The target is a glycosyltransferase 2-like domain-containing protein from a Candidatus Parcubacteria bacterium, possibly one domain of the whole: MSKNNHPKVSVIIPTYNRANLLPRTIKSVLNQTFRDFELIIVDDGSTDNTKQVIERFQTDLRVKYIYQENSGGPAKINAFIDFI
The starting binder, the first parent, is a nanobody, numbered sequentially like the target: QVQLVESGGGLVQPGGSLRLSCAASGITFNYNIMGWYRQAPGKQRELVARSSSSGSLDYADSVKGRFTISRDNDKSTVYLQMNSLKPEDTAVYYCNIFMFIRELGLAIISWGQGTQVTVSS

Here is the predicted structure of the unmutated complex.
């Protein structure tokens, strides 16, 4: 059902071991007056409580979480463009 | 907020030409990649061509030598010149932008509404 209503805007936050900083950034994005977007947090292999922090925001259905092995940040994000 | 408006699609005979335009608004002064993707009925969306603000170019093999992407950074506009069109090029063509915002540590990807290109005799 939700797959046939793809938003035209994706906001991507790459993160690594920044659980303490993420909530402020996530709240700032979700509180924008423009609302028709998905928010994709790309976890580049965190070992802190990043996943748990993000799970609290996933009650907002725009929030998606992707975990991947730490592999050099920016190069991974560029490759991600082709799959979304 | 970023907005993209495509134009230039239409119906053309095989061997013909079309020029697509995509005007972007809401772009900040940042590294960005603007490009064209296409989707035919029942198929997945595929890359056609893309151009970065630093001058990098990327083309699908199926369009090399026939299509040319160009940018006008002063107008925040990207163009796709499509020559020697084939029925296989029939699709909805979408403009997109990838934009990295260094100050915020995030990226934004935005898509246009699409413009139909139909190549039929």
């Amino acid at each position: 059902m939700s797959k046939n209503n793809h938003p035209k805007v994706s906001v991507i936050i790459p993160t690594y071991n920044r659980a303490n900083l993420l909530p402020r950034t996530i709240k700032s994005v979700l509180n924008q007056t423009f609302r028709d977007f998905e928010l994709i947090i790309v976890d580049d292999g965190s070992t802190d409580n990043t996943k748990q922090v993000i799970e609290r925001f996933q009650t907002d259905l725009r929030v998606k979480y992707i975990y991947q092995e730490n592999s050099g940040g920016p190069a991974k994000i560029n490759a991600f463009i082709d799959f979304i | 907020q970023v907005q993209l408006v495509e134009s230039g699609g239409g119906l053309v005979q095989p061997g013909g030409s079309l020029r697509l335009s995509c005007a972007a608004s809401g772009i900040t002064f940042n590294y960005n990649i603007m490009g064209w993707y296409r989707q035919a009925p029942g198929k997945q969306r595929e890359l056609v061509a893309r151009s970065s603000s630093s001058g990098s170019l990327d083309y699908a093999d199926s369009v090399k030598g026939r299509f040319t992407i160009s940018r006008d950074n002063d107008k925040s506009t990207v163009y796709l010149q499509m020559n020697s069109l084939k029925p296989e090029d029939t699709a909805v063509y979408y403009c997109n932008i990838f934009m990295f915002i260094r100050e915020l540590g995030l990226a934004i990807i935005s898509w246009g509404q699409g413009t139909q290109v139909t190549v039929s005799s």
Every structure and effect described here was computed with a structural model; the effects are likely, but none has been verified by experiment.

The first variant joined D58N in CDR2 to F98I and A107Y in CDR3, and it was a predicted gain, so it became the parent. Position 107 already held a backbone-to-backbone hydrogen bond with the target's I12. Y107 kept it and added side-chain packing against the target's P14 and I77, probably because a large aromatic ring covers more apolar surface than a methyl group. I98 kept F98's contact with I81 but lost the one with I77, while the binder's L106 gained I13 beside V11. Residue 58 touched nothing steadily before or after. The three changes came together, so none can be credited alone.

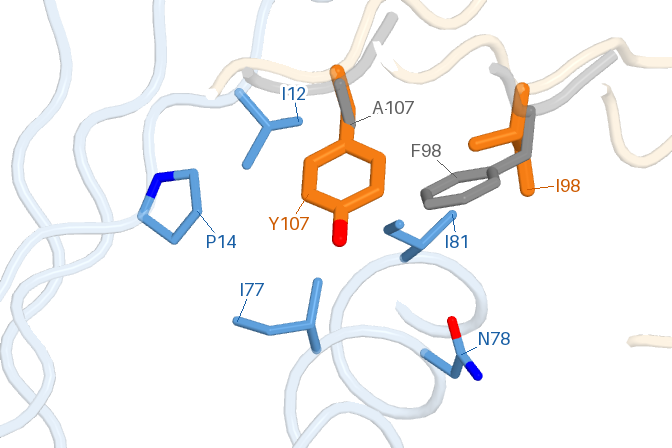
F98I and A107Y near the target's I12, P14, I77, N78 and I81, with old side chains gray, new ones orange and target residues blue. In every panel, a dashed line is a polar contact in that particular model; only those that persist from model to model count as bonds in the text.

I98L+L106V+Y107T came next, all in CDR3, and was predicted to bind more weakly than the parent. L98 still packed on the target's I81, and T107 kept the backbone bond to I12, but its side chain no longer covered P14 and I77. V106 held I13 and lost V11. Both 106 and 107 had become smaller, which may have left apolar target surface uncovered. The parent was kept.

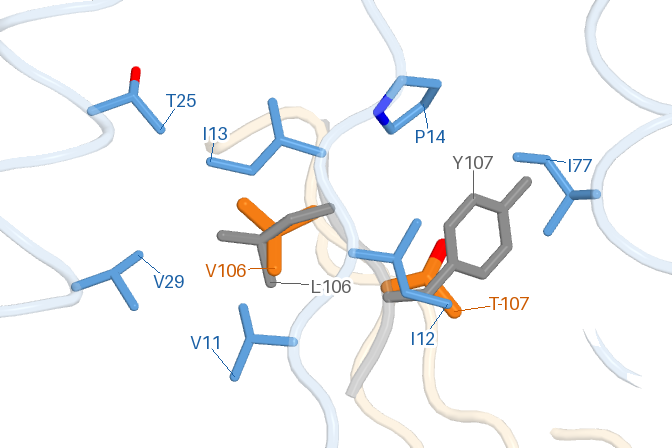
L106V and Y107T near the target's V11, I12, I13, P14, T25, V29 and I77.

L106R+Y107F+S110T, again in CDR3, left predicted binding about level with the parent, which stayed in place. R106 gave up firm packing on the target's V11 and I13 for loose contacts there and around T25 and V29. F107 kept the backbone bond and the packing on P14 and I77, and added I12 and I81. T110 stayed loosely placed near K8 and V9, as S110 had been. Phenylalanine's extra apolar contact may have offset the cost of a charge at 106.

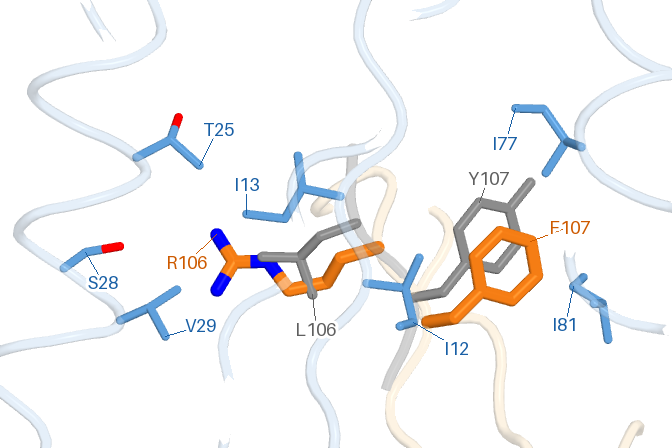
L106R and Y107F near the target's I12, I13, T25, S28, V29, I77 and I81.

With Y107K+I108L, the prediction was a large loss. K107 retained the backbone bond to the target's I12 but none of tyrosine's packing on P14 and I77. At the next CDR3 position, L108 packed on V11, where I108 had made only loose contacts with V9 and S10. That gain evidently did not compensate, perhaps because lysine's charge is a poor substitute for an aromatic ring beside apolar residues. The parent did not change.

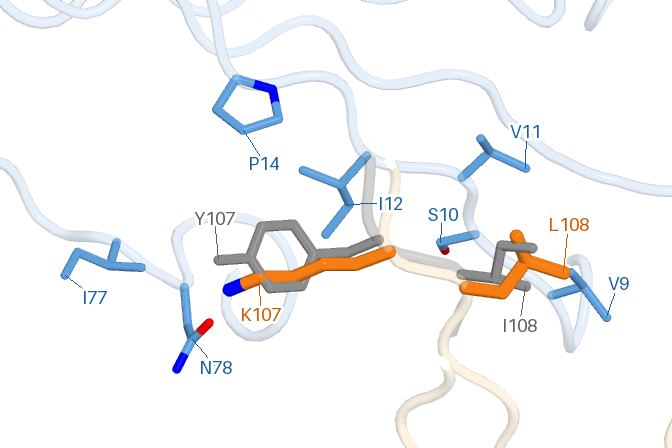
Y107K and I108L near the target's V9, S10, V11, I12, P14, I77 and N78.

Y107A+I109V was predicted to bind about as well as the parent, which was retained. A107 kept only the backbone bond to I12. V109 kept its own backbone bond to the target's S10 and its packing on I81, but lost side-chain contact with S10 and I12. The binder's F100 newly packed on I77, which may have made up for part of the loss; the contacts do not fully explain the result.

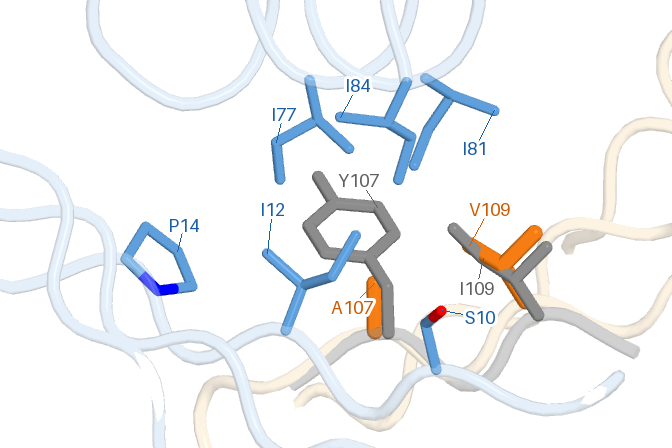
Y107A and I109V near the target's S10, I12, P14, I77, I81 and I84.

L104S+L106F+I109P, three changes along CDR3, brought a large predicted loss. The model could not place any of the three new residues reliably, so their contacts cannot be read. In the parent, L106 had packed on the target's V11 and I13, and I109 had paired with S10 through its backbone. Proline lacks a backbone N–H and is rigid, which may have disturbed that pairing, though no variant tested it alone. The parent carried on.

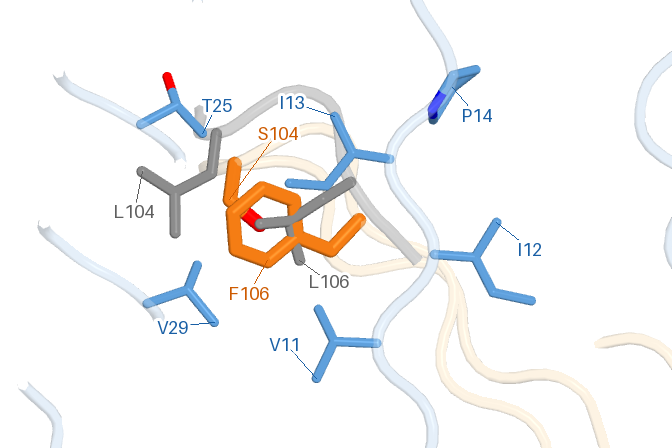
L104S and L106F near the target's V11, I12, I13, P14, T25 and V29.

The variant Y107R+I109S was predicted to bind more weakly. R107 kept the backbone bond to I12 and gained a hydrogen bond to the target's N78 and packing on I81, but gave up P14 and I77. S109 kept its backbone bond to S10, while its side chain lost S10, I12 and I81. Serine is small and polar, so it probably could not replace isoleucine's apolar contacts. The parent remained.

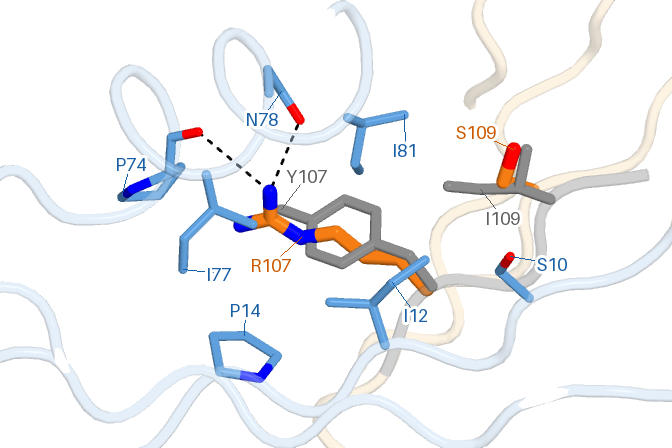
Y107R and I109S near the target's S10, I12, P14, P74, I77, N78 and I81.

L106R+Y107F, an earlier combination without S110T, was a predicted loss, and the parent stood. R106 kept I13 but not V11. F107 held P14 and I77 and added I12 and the target's F80. Elsewhere, the binder's Y37 lost its hydrogen bond to and packing on D82, and I109 lost I81. Set beside the earlier result, this hints that T110 helped when R106 and F107 were present, although its contacts were only loose.

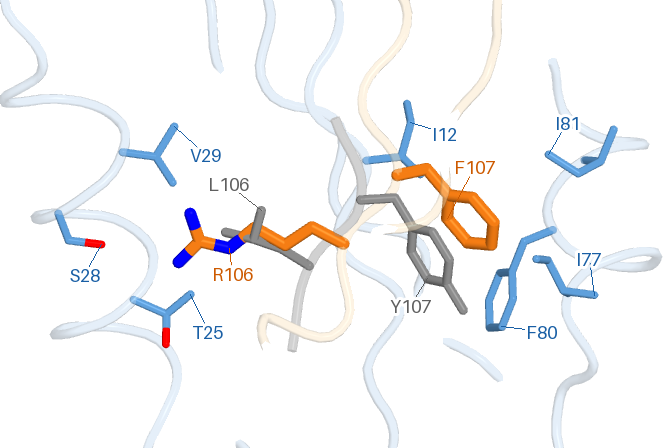
L106R and Y107F near the target's I12, T25, S28, V29, I77, F80 and I81.

G105Q+L106M gave a predicted gain and became the new parent. M106 exchanged the target's V11 for V29 while keeping I13; its long, flexible, apolar side chain may suit that pocket of valine and isoleucine. Q105, like G105, came only loosely near I13 and P14. The binder's W111 also gained a hydrogen bond to S10. The two changes were not separated.

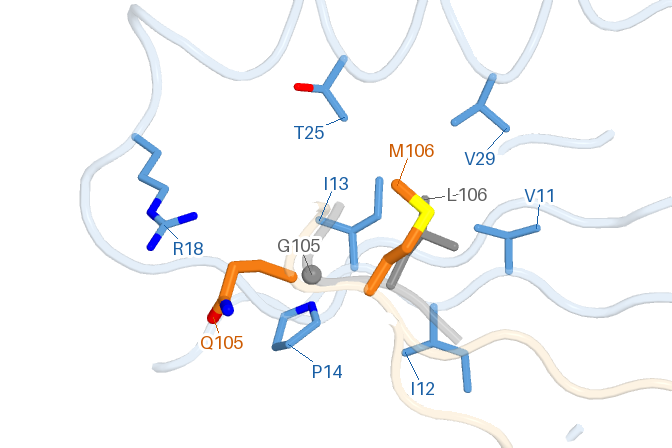
G105Q and L106M near the target's V11, I12, I13, P14, R18, T25 and V29.

F100Y+Y107A+I109V was tried on this parent, and a large loss was predicted. Y100 packed on I77, where F100 had made no steady contact. A107 kept its backbone bond to I12 and packed there, but lost P14 and I77. V109 kept S10, lost I12 and I81, and gained F80 and I84. The whole binder shifted, and R45's bond to the backbone of I84 and W111's to S10 disappeared, which may explain much of the loss. The parent was unchanged.

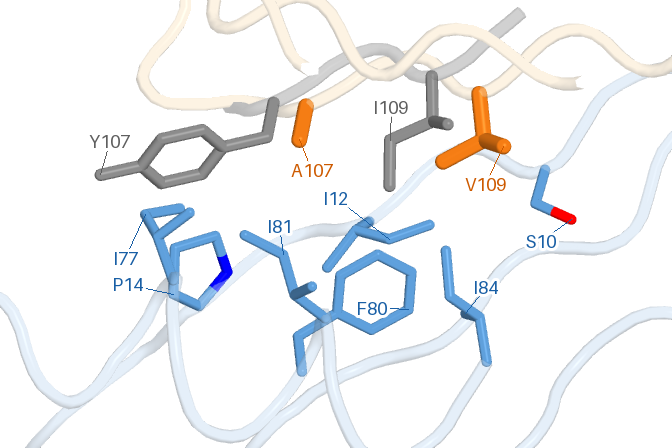
Y107A and I109V near the target's S10, I12, P14, I77, F80, I81 and I84.

F29L in CDR1 together with Y107A was predicted to bind more weakly. Residue 29 had no steady contact with the target in either form. A107 again kept I12 but not P14 or I77. F100 moved onto I77 and I81, yet the binder shifted, and the same R45 and W111 hydrogen bonds were lost, along with I109's packing on I81. Alanine is probably too small to fill tyrosine's place. The parent was kept.

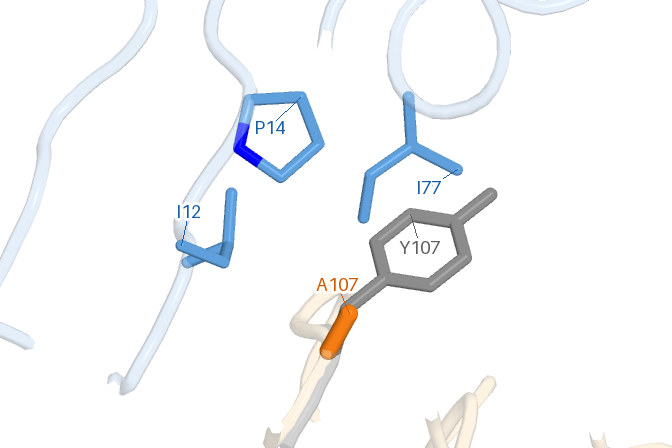
Y107A near the target's I12, P14 and I77.

Y107I+I108Q was also a predicted loss. I107 kept the backbone bond to I12 and the packing on I77, but not on P14. Q108 packed on the target's V9, which I108 had touched only loosely. W111 lost its hydrogen bond to S10. Isoleucine is apolar but smaller than tyrosine, and may cover too little here. The parent did not change.

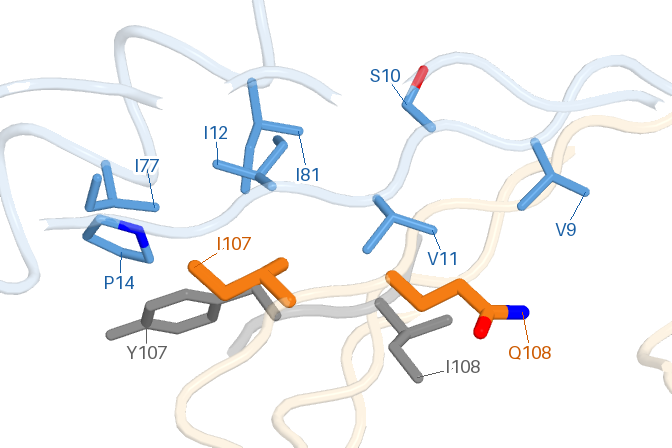
Y107I and I108Q near the target's V9, S10, V11, I12, P14, I77 and I81.

I33S in CDR1 with R50A in CDR2 made no clear predicted difference, and the parent was retained. Both original side chains had only loose contacts, I33 with the target's N78 and R50 with N78 and D82; the new ones had none. R45 lost its bond to the backbone of I84. With so little firm contact at 33 and 50 to begin with, there was perhaps little to lose.

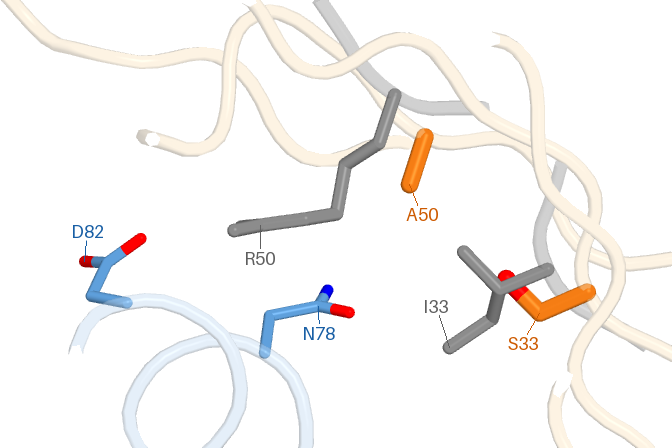
I33S and R50A near the target's N78 and D82.

For M106Y+Y107T, a large loss was predicted. Y106 packed on V11 and I13 but gave up V29, and T107 kept only its backbone bond to I12. W111's hydrogen bond to S10 was lost too. An aromatic ring at 106 did not make up for losing the one at 107, perhaps because the two side chains meet different parts of the target. The parent stayed.

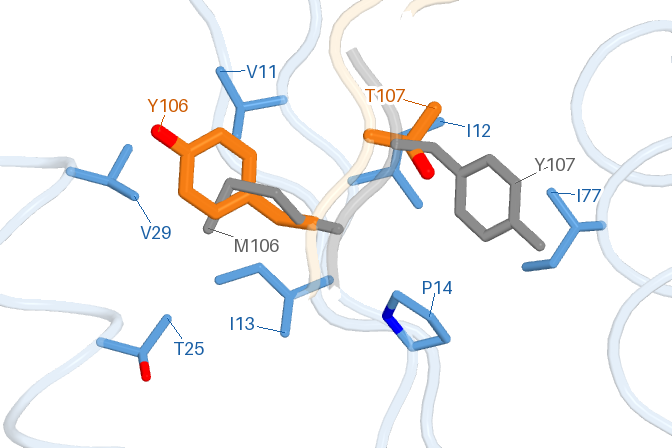
M106Y and Y107T near the target's V11, I12, I13, P14, T25, V29 and I77.

N96H+Y107V+I109L was predicted to bind more weakly than the parent, which was kept. H96 lost N96's loose contact with I81. V107 kept the backbone bond to I12 but no packing. L109 kept its bond to S10 and packed on I81 and I84, without I12. Q105 gained a hydrogen bond to the target's R18, while W111 lost its own to S10. Valine's small side chain probably left P14 and I77 exposed.

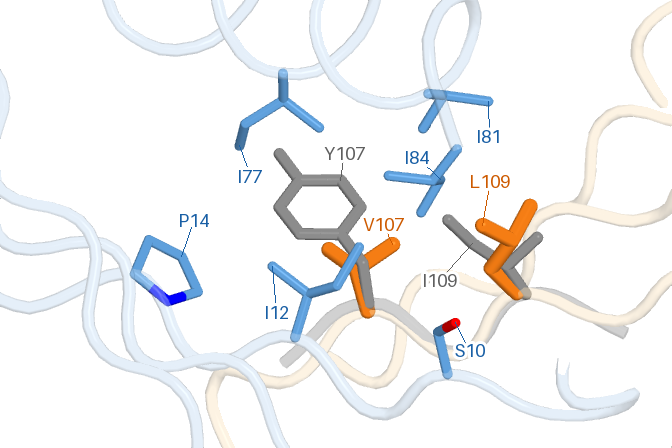
Y107V and I109L near the target's S10, I12, P14, I77, I81 and I84.

T28D in CDR1 with S110W in CDR3 was a predicted gain, and this variant became the parent. W110 packed firmly on the target's V9, where S110 had only loose contacts with K8 and V9; its large aromatic surface is a likely reason. D28 had no steady contact. In the framework, Y37 bonded to the backbone of I81, Q44 to that of F83, and L47 paired backbone to backbone with D82. The two changes were not tested apart.

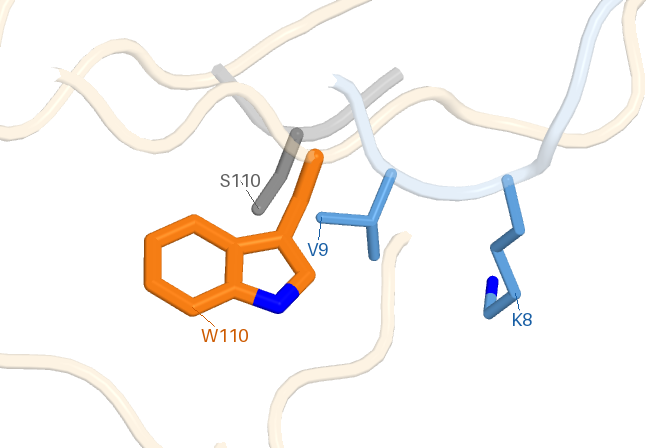
S110W near the target's K8 and V9.

This last variant is the best design overall, predicted to bind far more tightly than the starting nanobody: QVQLVESGGGLVQPGGSLRLSCAASGIDFNYNIMGWYRQAPGKQRELVARSSSSGSLNYADSVKGRFTISRDNDKSTVYLQMNSLKPEDTAVYYCNIIMFIRELQMYIIWWGQGTQVTVSS

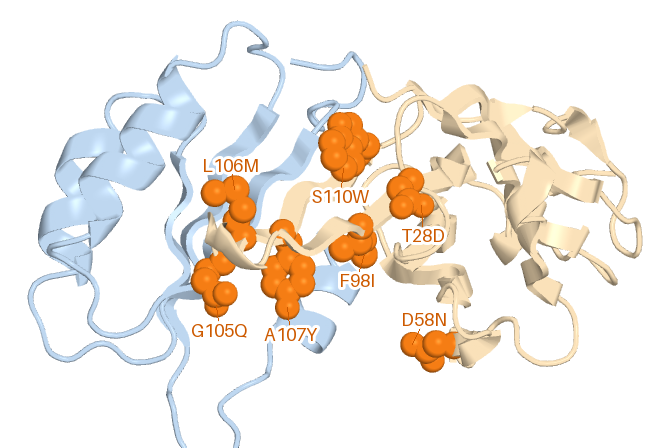
The whole final complex, with the target pale blue, the binder pale orange and the side chains changed from the start as orange spheres.

The predictions favor a CDR3 that pairs its backbone with the target's strand at S10 and I12 and covers the apolar residues around it. Position 107 carries much of this and seems to want a large aromatic side chain over P14 and I77. Tyrosine was never bettered; phenylalanine kept the contacts but was tried only beside R106. Alanine drew level once and otherwise lost, and the variants with threonine, lysine, arginine, isoleucine or valine all lost. Position 109 favors isoleucine: valine drew level once, while serine, proline and leucine appeared only in losing variants. Position 106 suits a flexible apolar side chain such as methionine, and arginine there never gave a gain. At 110, tryptophan is favored for reaching V9. Around the edge, framework residues Y37, Q44, R45 and L47 hold the stretch from I81 to I84, and W111 bonds to K8 and S10. R50 can pair with the acidic D82, but losing it alongside I33 cost nothing clear. Best avoided are small or charged side chains at 107 and proline at 109, with the caution that most changes were tested in company.